Designing a minibinder for an ArsR family regulator

A tryptophan, with its broad double ring, marks a mostly helical site on this target, an ArsR family transcriptional regulator from Microbacteriaceae. The binder has 72 residues and three helices. Every structure and outcome described here is a computational prediction, not a measurement.

Target sequence: MTHPFEVLAEPIRRRIVEVLAVGEHSAGQLADVIGHEFAVGRTSVSHHLRTLRDNDFVIVAVELSSRLYRLNPEALDQLDESVASLFDLWDQRYGYRYDRDPLPPESTTPRRSHRLHGEGSRLRRQAGMDPWQSR

Starting binder: MSRRARRRRVRRYRRFLRHLGESELATIDALAEWLERLRRRGMGSPRFEAFVDAFVEAVRRAVEERRRRAAQ

A model of the two together, with the target as the first chain:
Amino acid sequence: MTHPFEVLAEPIRRRIVEVLAVGEHSAGQLADVIGHEFAVGRTSVSHHLRTLRDNDFVIVAVELSSRLYRLNPEALDQLDESVASLFDLWDQRYGYRYDRDPLPPESTTPRRSHRLHGEGSRLRRQAGMDPWQSR
Amino acid sequence: MSRRARRRRVRRYRRFLRHLGESELATIDALAEWLERLRRRGMGSPRFEAFVDAFVEAVRRAVEERRRRAAQ
């Protein structure tokens, strides 16, 4: 599971959202448009579509053996609730960026429940530990 | 949303944004520009429009504040 702002930080995924704003598209149509524009292969586009779907930005419908993608408008409507948790997201990425491995908790000294930095904003309902793995 | 509620939301967002580093703010700035494009195209509900309106304003002010400090 990935924070909505993290999902939208990727320009390719933002462009997919823009294309779907015009109307529903098949995976093949998206691969053609996005692949040409960004010079990426069909597998890469499929990867981004899976990320968008797994994070509720797009909905897939199967009609006659075709898969059609369309936007999930509720994901956009709930972005205002994501702002409060934004600092937790960047703290986690900041730790990742400094080491290949997750940083030791160098800011650990303190005590409180993680300081409530991002204050009650722990995004992780679960320590699922693979929020970054593309699915 | 009333003008007063909007101003309060903008101030709240600016408080969060002041905490960000330069690279994080730059990423948020790019996202804010993108959200504004969606809003101008009429995407989303009134809830989304109200959010983007306040968020984009807050980001704009945070970026301007950083630039003015750097330019003195």

That tryptophan is the target's Trp90. The site also includes nonpolar residues such as Phe5, Leu8 and Val83, and the acidic Glu18, Asp77, Asp80 and Glu81. Each mutant is made from, and compared with, the best design so far, called the parent. All substitutions are in the binder.

1. What follows from E24K and L31Q in helix 2, where Glu24 rests on the target's Trp90 and Leu31 on its Phe5 and Leu8? The modelled interaction gets weaker. The binder shifts, Lys24 meets the target's Pro131 and Arg135, and Gln31 keeps leucine's partners while hydrogen bonding to their backbone. A polar amide may suit that greasy patch poorly, but the charge reversal could also be responsible.

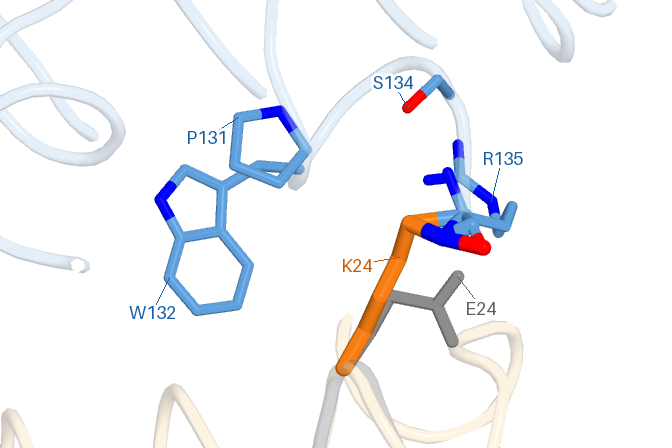
E24K near the target's Pro131, Trp132 and Arg135, with the old side chain gray, the new one orange and target residues blue. The close-ups each come from a single predicted structure, whose polar contacts are dashed; the description keeps to bonds found in a majority of the models.

2. Phe51, in helix 3, lies against the target's Leu79, Asp80 and Val83. How does F51Y fare? The mutant is far less likely to bind, by the model. Tyr51 keeps only Val83, and the binder moves, losing hydrogen bonds to the target's Asp77 despite new contacts elsewhere. The added hydroxyl probably does not fit this largely nonpolar spot.

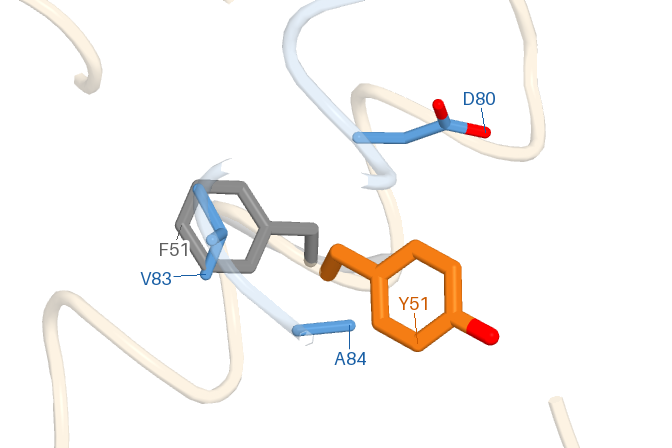
F51Y beside the target's Asp80, Val83 and Ala84.

3. What if F51W, at the same spot, accompanies W34Q in helix 2, where Trp34 covers the target's Leu8, Arg14, Val17 and Glu18 and hydrogen bonds to Glu18? The pair is predicted to be very damaging. No reliable binding arrangement emerges. Losing a broad ring at 34 or crowding position 51 could each explain it.

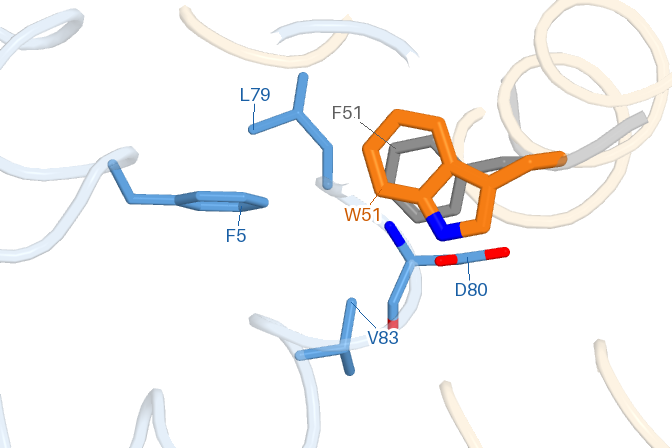
F51W with the target's Phe5, Leu79, Asp80 and Val83.

4. The binder's loop residue Ser45 hydrogen bonds to the target's Asp77 through both backbone and side chain. What does S45D do? It is expected to hurt badly, and the model cannot place the binder with confidence. Aspartate likely removes a hydrogen bond donor while setting one negative charge against another.

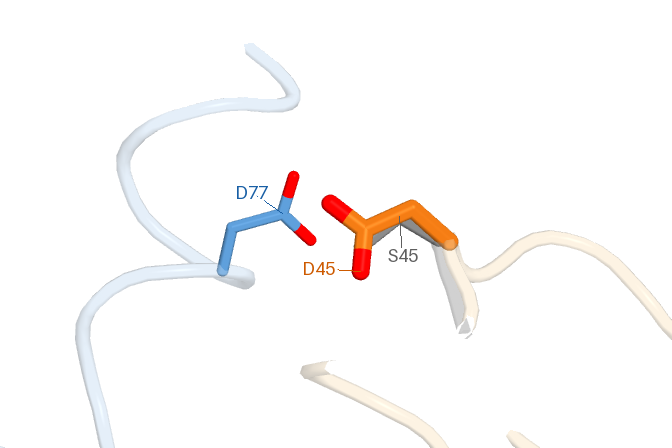
S45D next to the target's Asp77.

5. Leu38, in helix 2, only grazes the target's Glu18, while Phe51 sits on its Leu79, Asp80 and Val83. What comes of L38E with F51L? Predicted binding gets much weaker, with no dependable pose. Glu38 may repel Glu18, and leucine may underfill the ring's space, but the two effects cannot be separated.

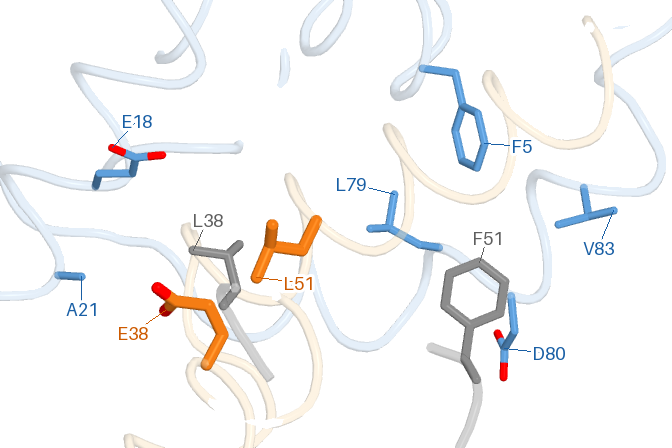
F51L and L38E among the target's Phe5, Glu18, Ala21, Leu79, Asp80 and Val83.

6. How does L31F change matters, given that Leu31 nestles against the target's Phe5 and Leu8? It is predicted to be harmful. Phe31 touches the same pair, but the binder shifts, making some new contacts while its Phe55 leaves the target's Phe5. The ring seems to fit this space less well than leucine.

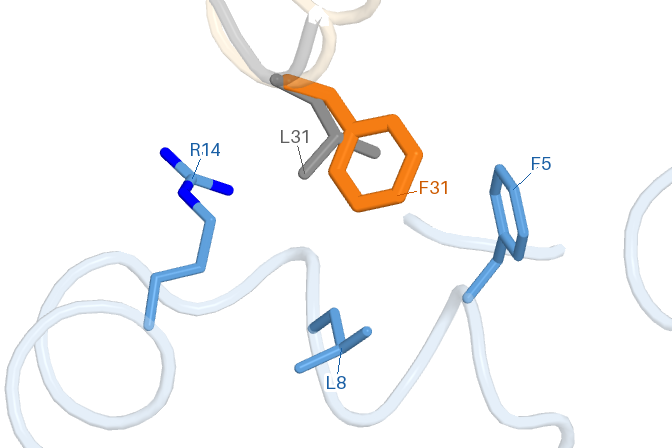
L31F against the target's Phe5, Leu8 and Arg14.

7. His19, in helix 1, has no lasting target contact, and Glu24 leans on the target's Trp90. What is the effect of H19R with E24Q? The modelled interaction gets stronger, and this mutant becomes the parent. In an adjusted pose, Arg19 reaches the target's Phe87 and Tyr96, while Gln24 stays on Trp90. Arginine's reach and a neutral amide may both suit these aromatic rings, though neither substitution is tested alone.

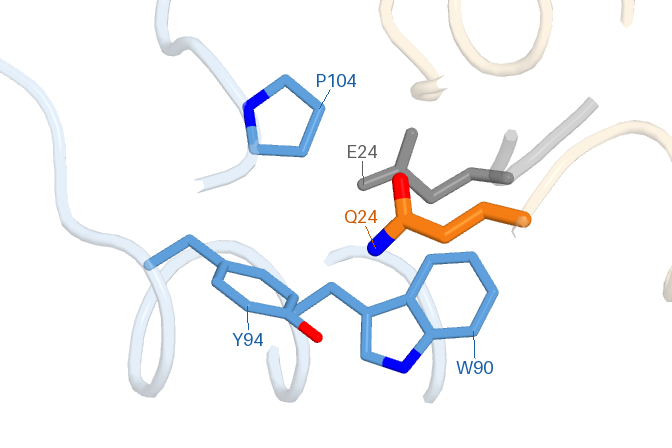
E24Q with the target's Trp90, Tyr94 and Pro104.

8. What happens when S45A, at the serine bonded to the target's Asp77, joins F55I in helix 3, where Phe55 touches the target's Phe5 and Val83? Together they are expected to hurt greatly, leaving the binder's placement uncertain. Alanine has no hydroxyl to offer Asp77, and isoleucine may cover less nonpolar surface; either loss could matter.

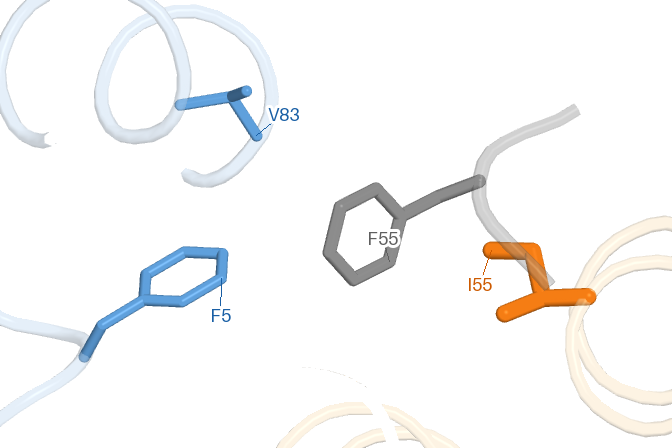
F55I by the target's Phe5 and Val83.

9. Arg19 lies on the target's Phe87 and Tyr96, and Ser45 still engages its Asp77. How do R19N and S45H perform? By the model, binding becomes much less likely, and no trustworthy pose is found. Asparagine may be too short to reach the rings. Histidine, like aspartate and alanine, probably cannot reproduce serine's compact hydrogen bonding, though its share of the effect is unknown.

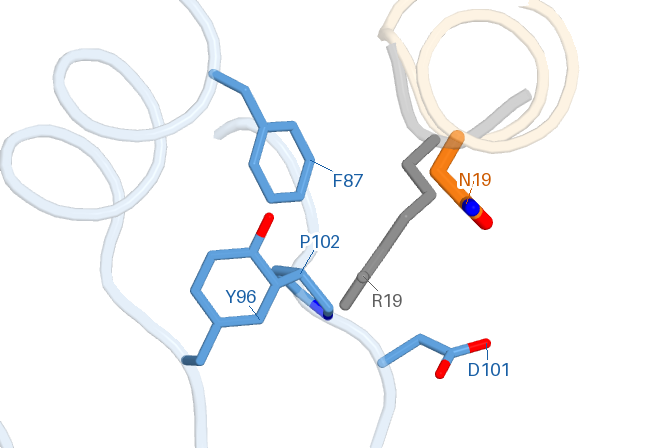
R19N near the target's Phe87, Tyr96, Asp101 and Pro102.

10. Trp34 spans the target's Leu8, Arg14, Val17 and Glu18, with a hydrogen bond to the last. What results from W34F alone? It is predicted to be advantageous and is carried forward into the new parent. Phe34 keeps all four neighbours without the hydrogen bond. That bond appears dispensable, and the smaller ring may settle more comfortably.

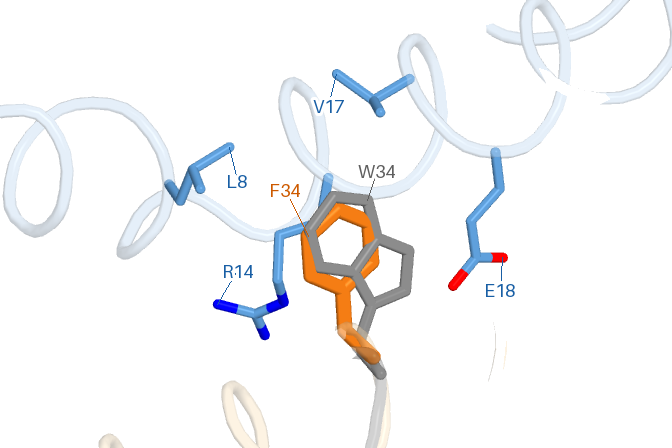
W34F amid the target's Leu8, Arg14, Val17 and Glu18.

11. What about R6Y, at a helix 1 position with no regular target contact? It is predicted to be harmless but no improvement, so the parent stays. Tyr6 also finds no partner, which probably explains the result. The binder's Ile28 loses touch with the target's Trp90 at no evident cost.

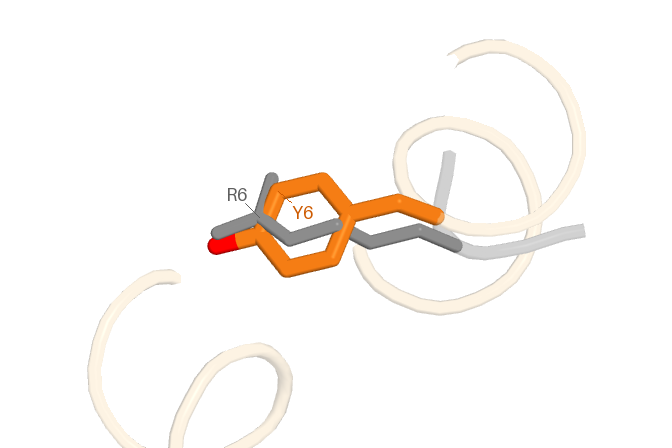
R6Y, with no target residue close enough to draw.

12. Arg12, in helix 1, makes no consistent target contact, while the loop residue Leu20 rests on the target's Trp90. Where do R12A and L20H lead? The modelled interaction gets far weaker. Ala12 remains unengaged and His20 still meets Trp90, but the binder shifts, bringing its Phe51 onto the target's Phe5. Polar histidine may be a poorer partner for Trp90, although a contribution from R12A cannot be excluded.

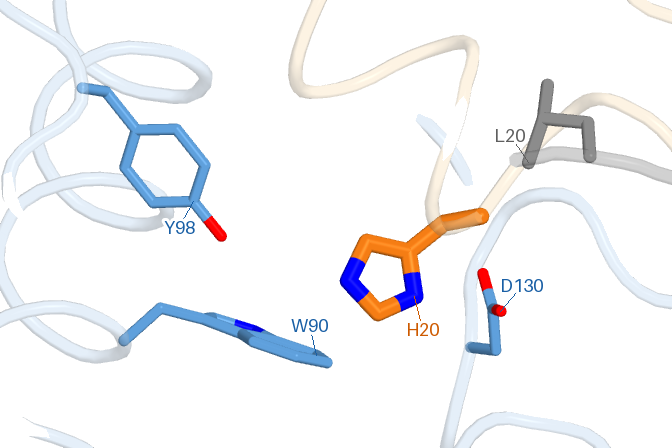
L20H with the target's Trp90, Tyr98 and Asp130.

13. Arg40, in helix 2, has no steady partner on the target. What does R40E bring? The charge reversal is predicted to be tolerated, without displacing the parent. Glu40 likewise stays clear of the target, so its charge presumably matters little. The binder's Ile28 again leaves the target's Trp90.

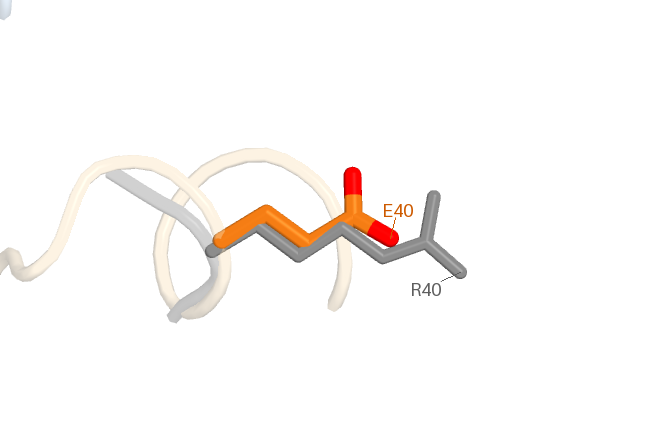
R40E, with no target residue within drawing range.

14. How does R6Y combine with R69E in helix 3, when neither arginine holds a contact with the target? The pair is expected neither to help nor to hurt, and the parent is kept. Neither new side chain engages the target, suggesting that both lie outside the interface.

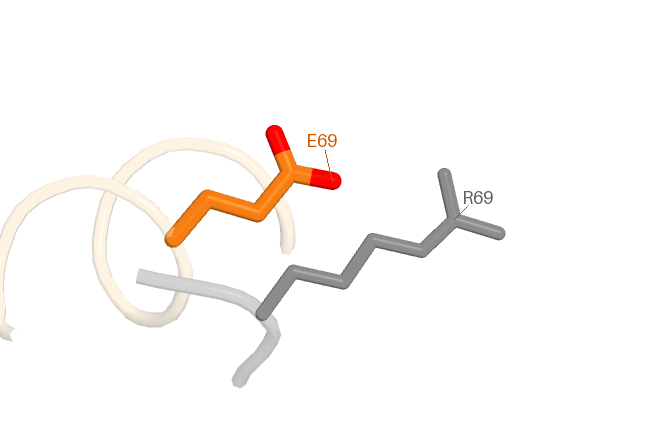
R69E, with no target residue near enough to show.

15. In the current parent, Gln24 touches the target's Trp90, Tyr98 and Pro131. What does Q24F do here? Predicted binding is about the same, so glutamine stays. In a shifted pose, Phe24 contacts the target's Leu86, Trp90 and Trp132, while the binder's Ile28 lets go of Trp90. The gains and losses may simply cancel.

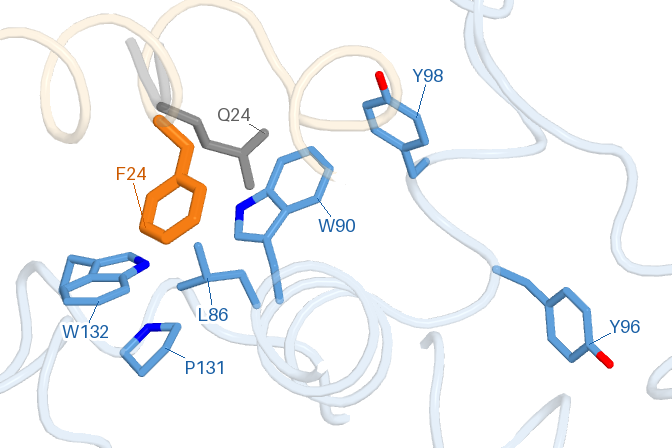
Q24F among the target's Leu86, Trp90, Tyr98, Pro131 and Trp132.

16. Leu20 lies on the target's Trp90, and Arg41, in helix 2, just brushes its Ala21 and Val22. What follows from L20Q with R41G? The combination is predicted to be severely harmful. The binder moves, Gln20 hardly reaches Trp90, Gly41 has no steady contact, and Ile28 also leaves Trp90. As with histidine, a polar residue at 20 may be the problem, but glycine could also loosen the helix.

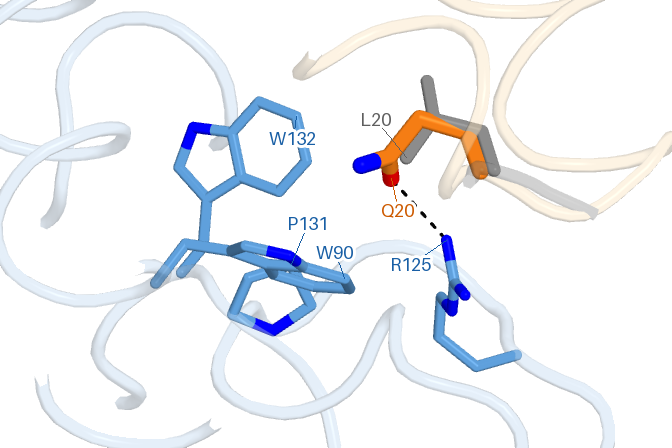
L20Q near the target's Trp90, Arg125, Pro131 and Trp132.

The best design overall is mutant 10, carrying H19R, E24Q and W34F. By the model, it is far more likely to bind than the starting binder, and its interface is predicted with confidence.

Final binder: MSRRARRRRVRRYRRFLRRLGESQLATIDALAEFLERLRRRGMGSPRFEAFVDAFVEAVRRAVEERRRRAAQ

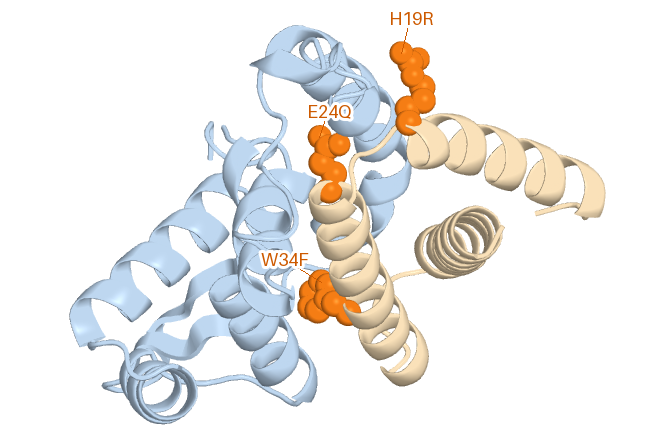
The final complex, with the target pale blue, the binder pale orange and the side chains that differ from the start as orange spheres.

The predictions favor well-fitted nonpolar side chains at the centre of this interface: Leu31 on the target's Phe5 and Leu8, Phe34 over its Leu8, Arg14, Val17 and Glu18, and Phe51 on its Leu79, Asp80 and Val83. Leu20 on the target's Trp90, Leu38 on its Val17 and Leu76, and Phe55 on its Phe5 and Val83 also look worth keeping, though they are changed only in paired substitutions.

For the target's acidic residues, the models favor Ser45 hydrogen bonding to Asp77. The final design also keeps salt bridges from Arg37 to the target's Glu18 and from Arg47 to its Asp80 and Glu81, neither of them tested. Position 24 accepts glutamine or phenylalanine. Arg19 arrives together with Gln24 but is not among the final design's steady contacts, so its role is uncertain. Positions 6, 40 and 69 tolerate the changes tried.

The predictions argue most clearly against aspartate at 45, tyrosine at 51 and phenylalanine at 31. Less directly, they discourage other replacements at 45 and 51, and polar side chains at 20, 31, 34 and 38.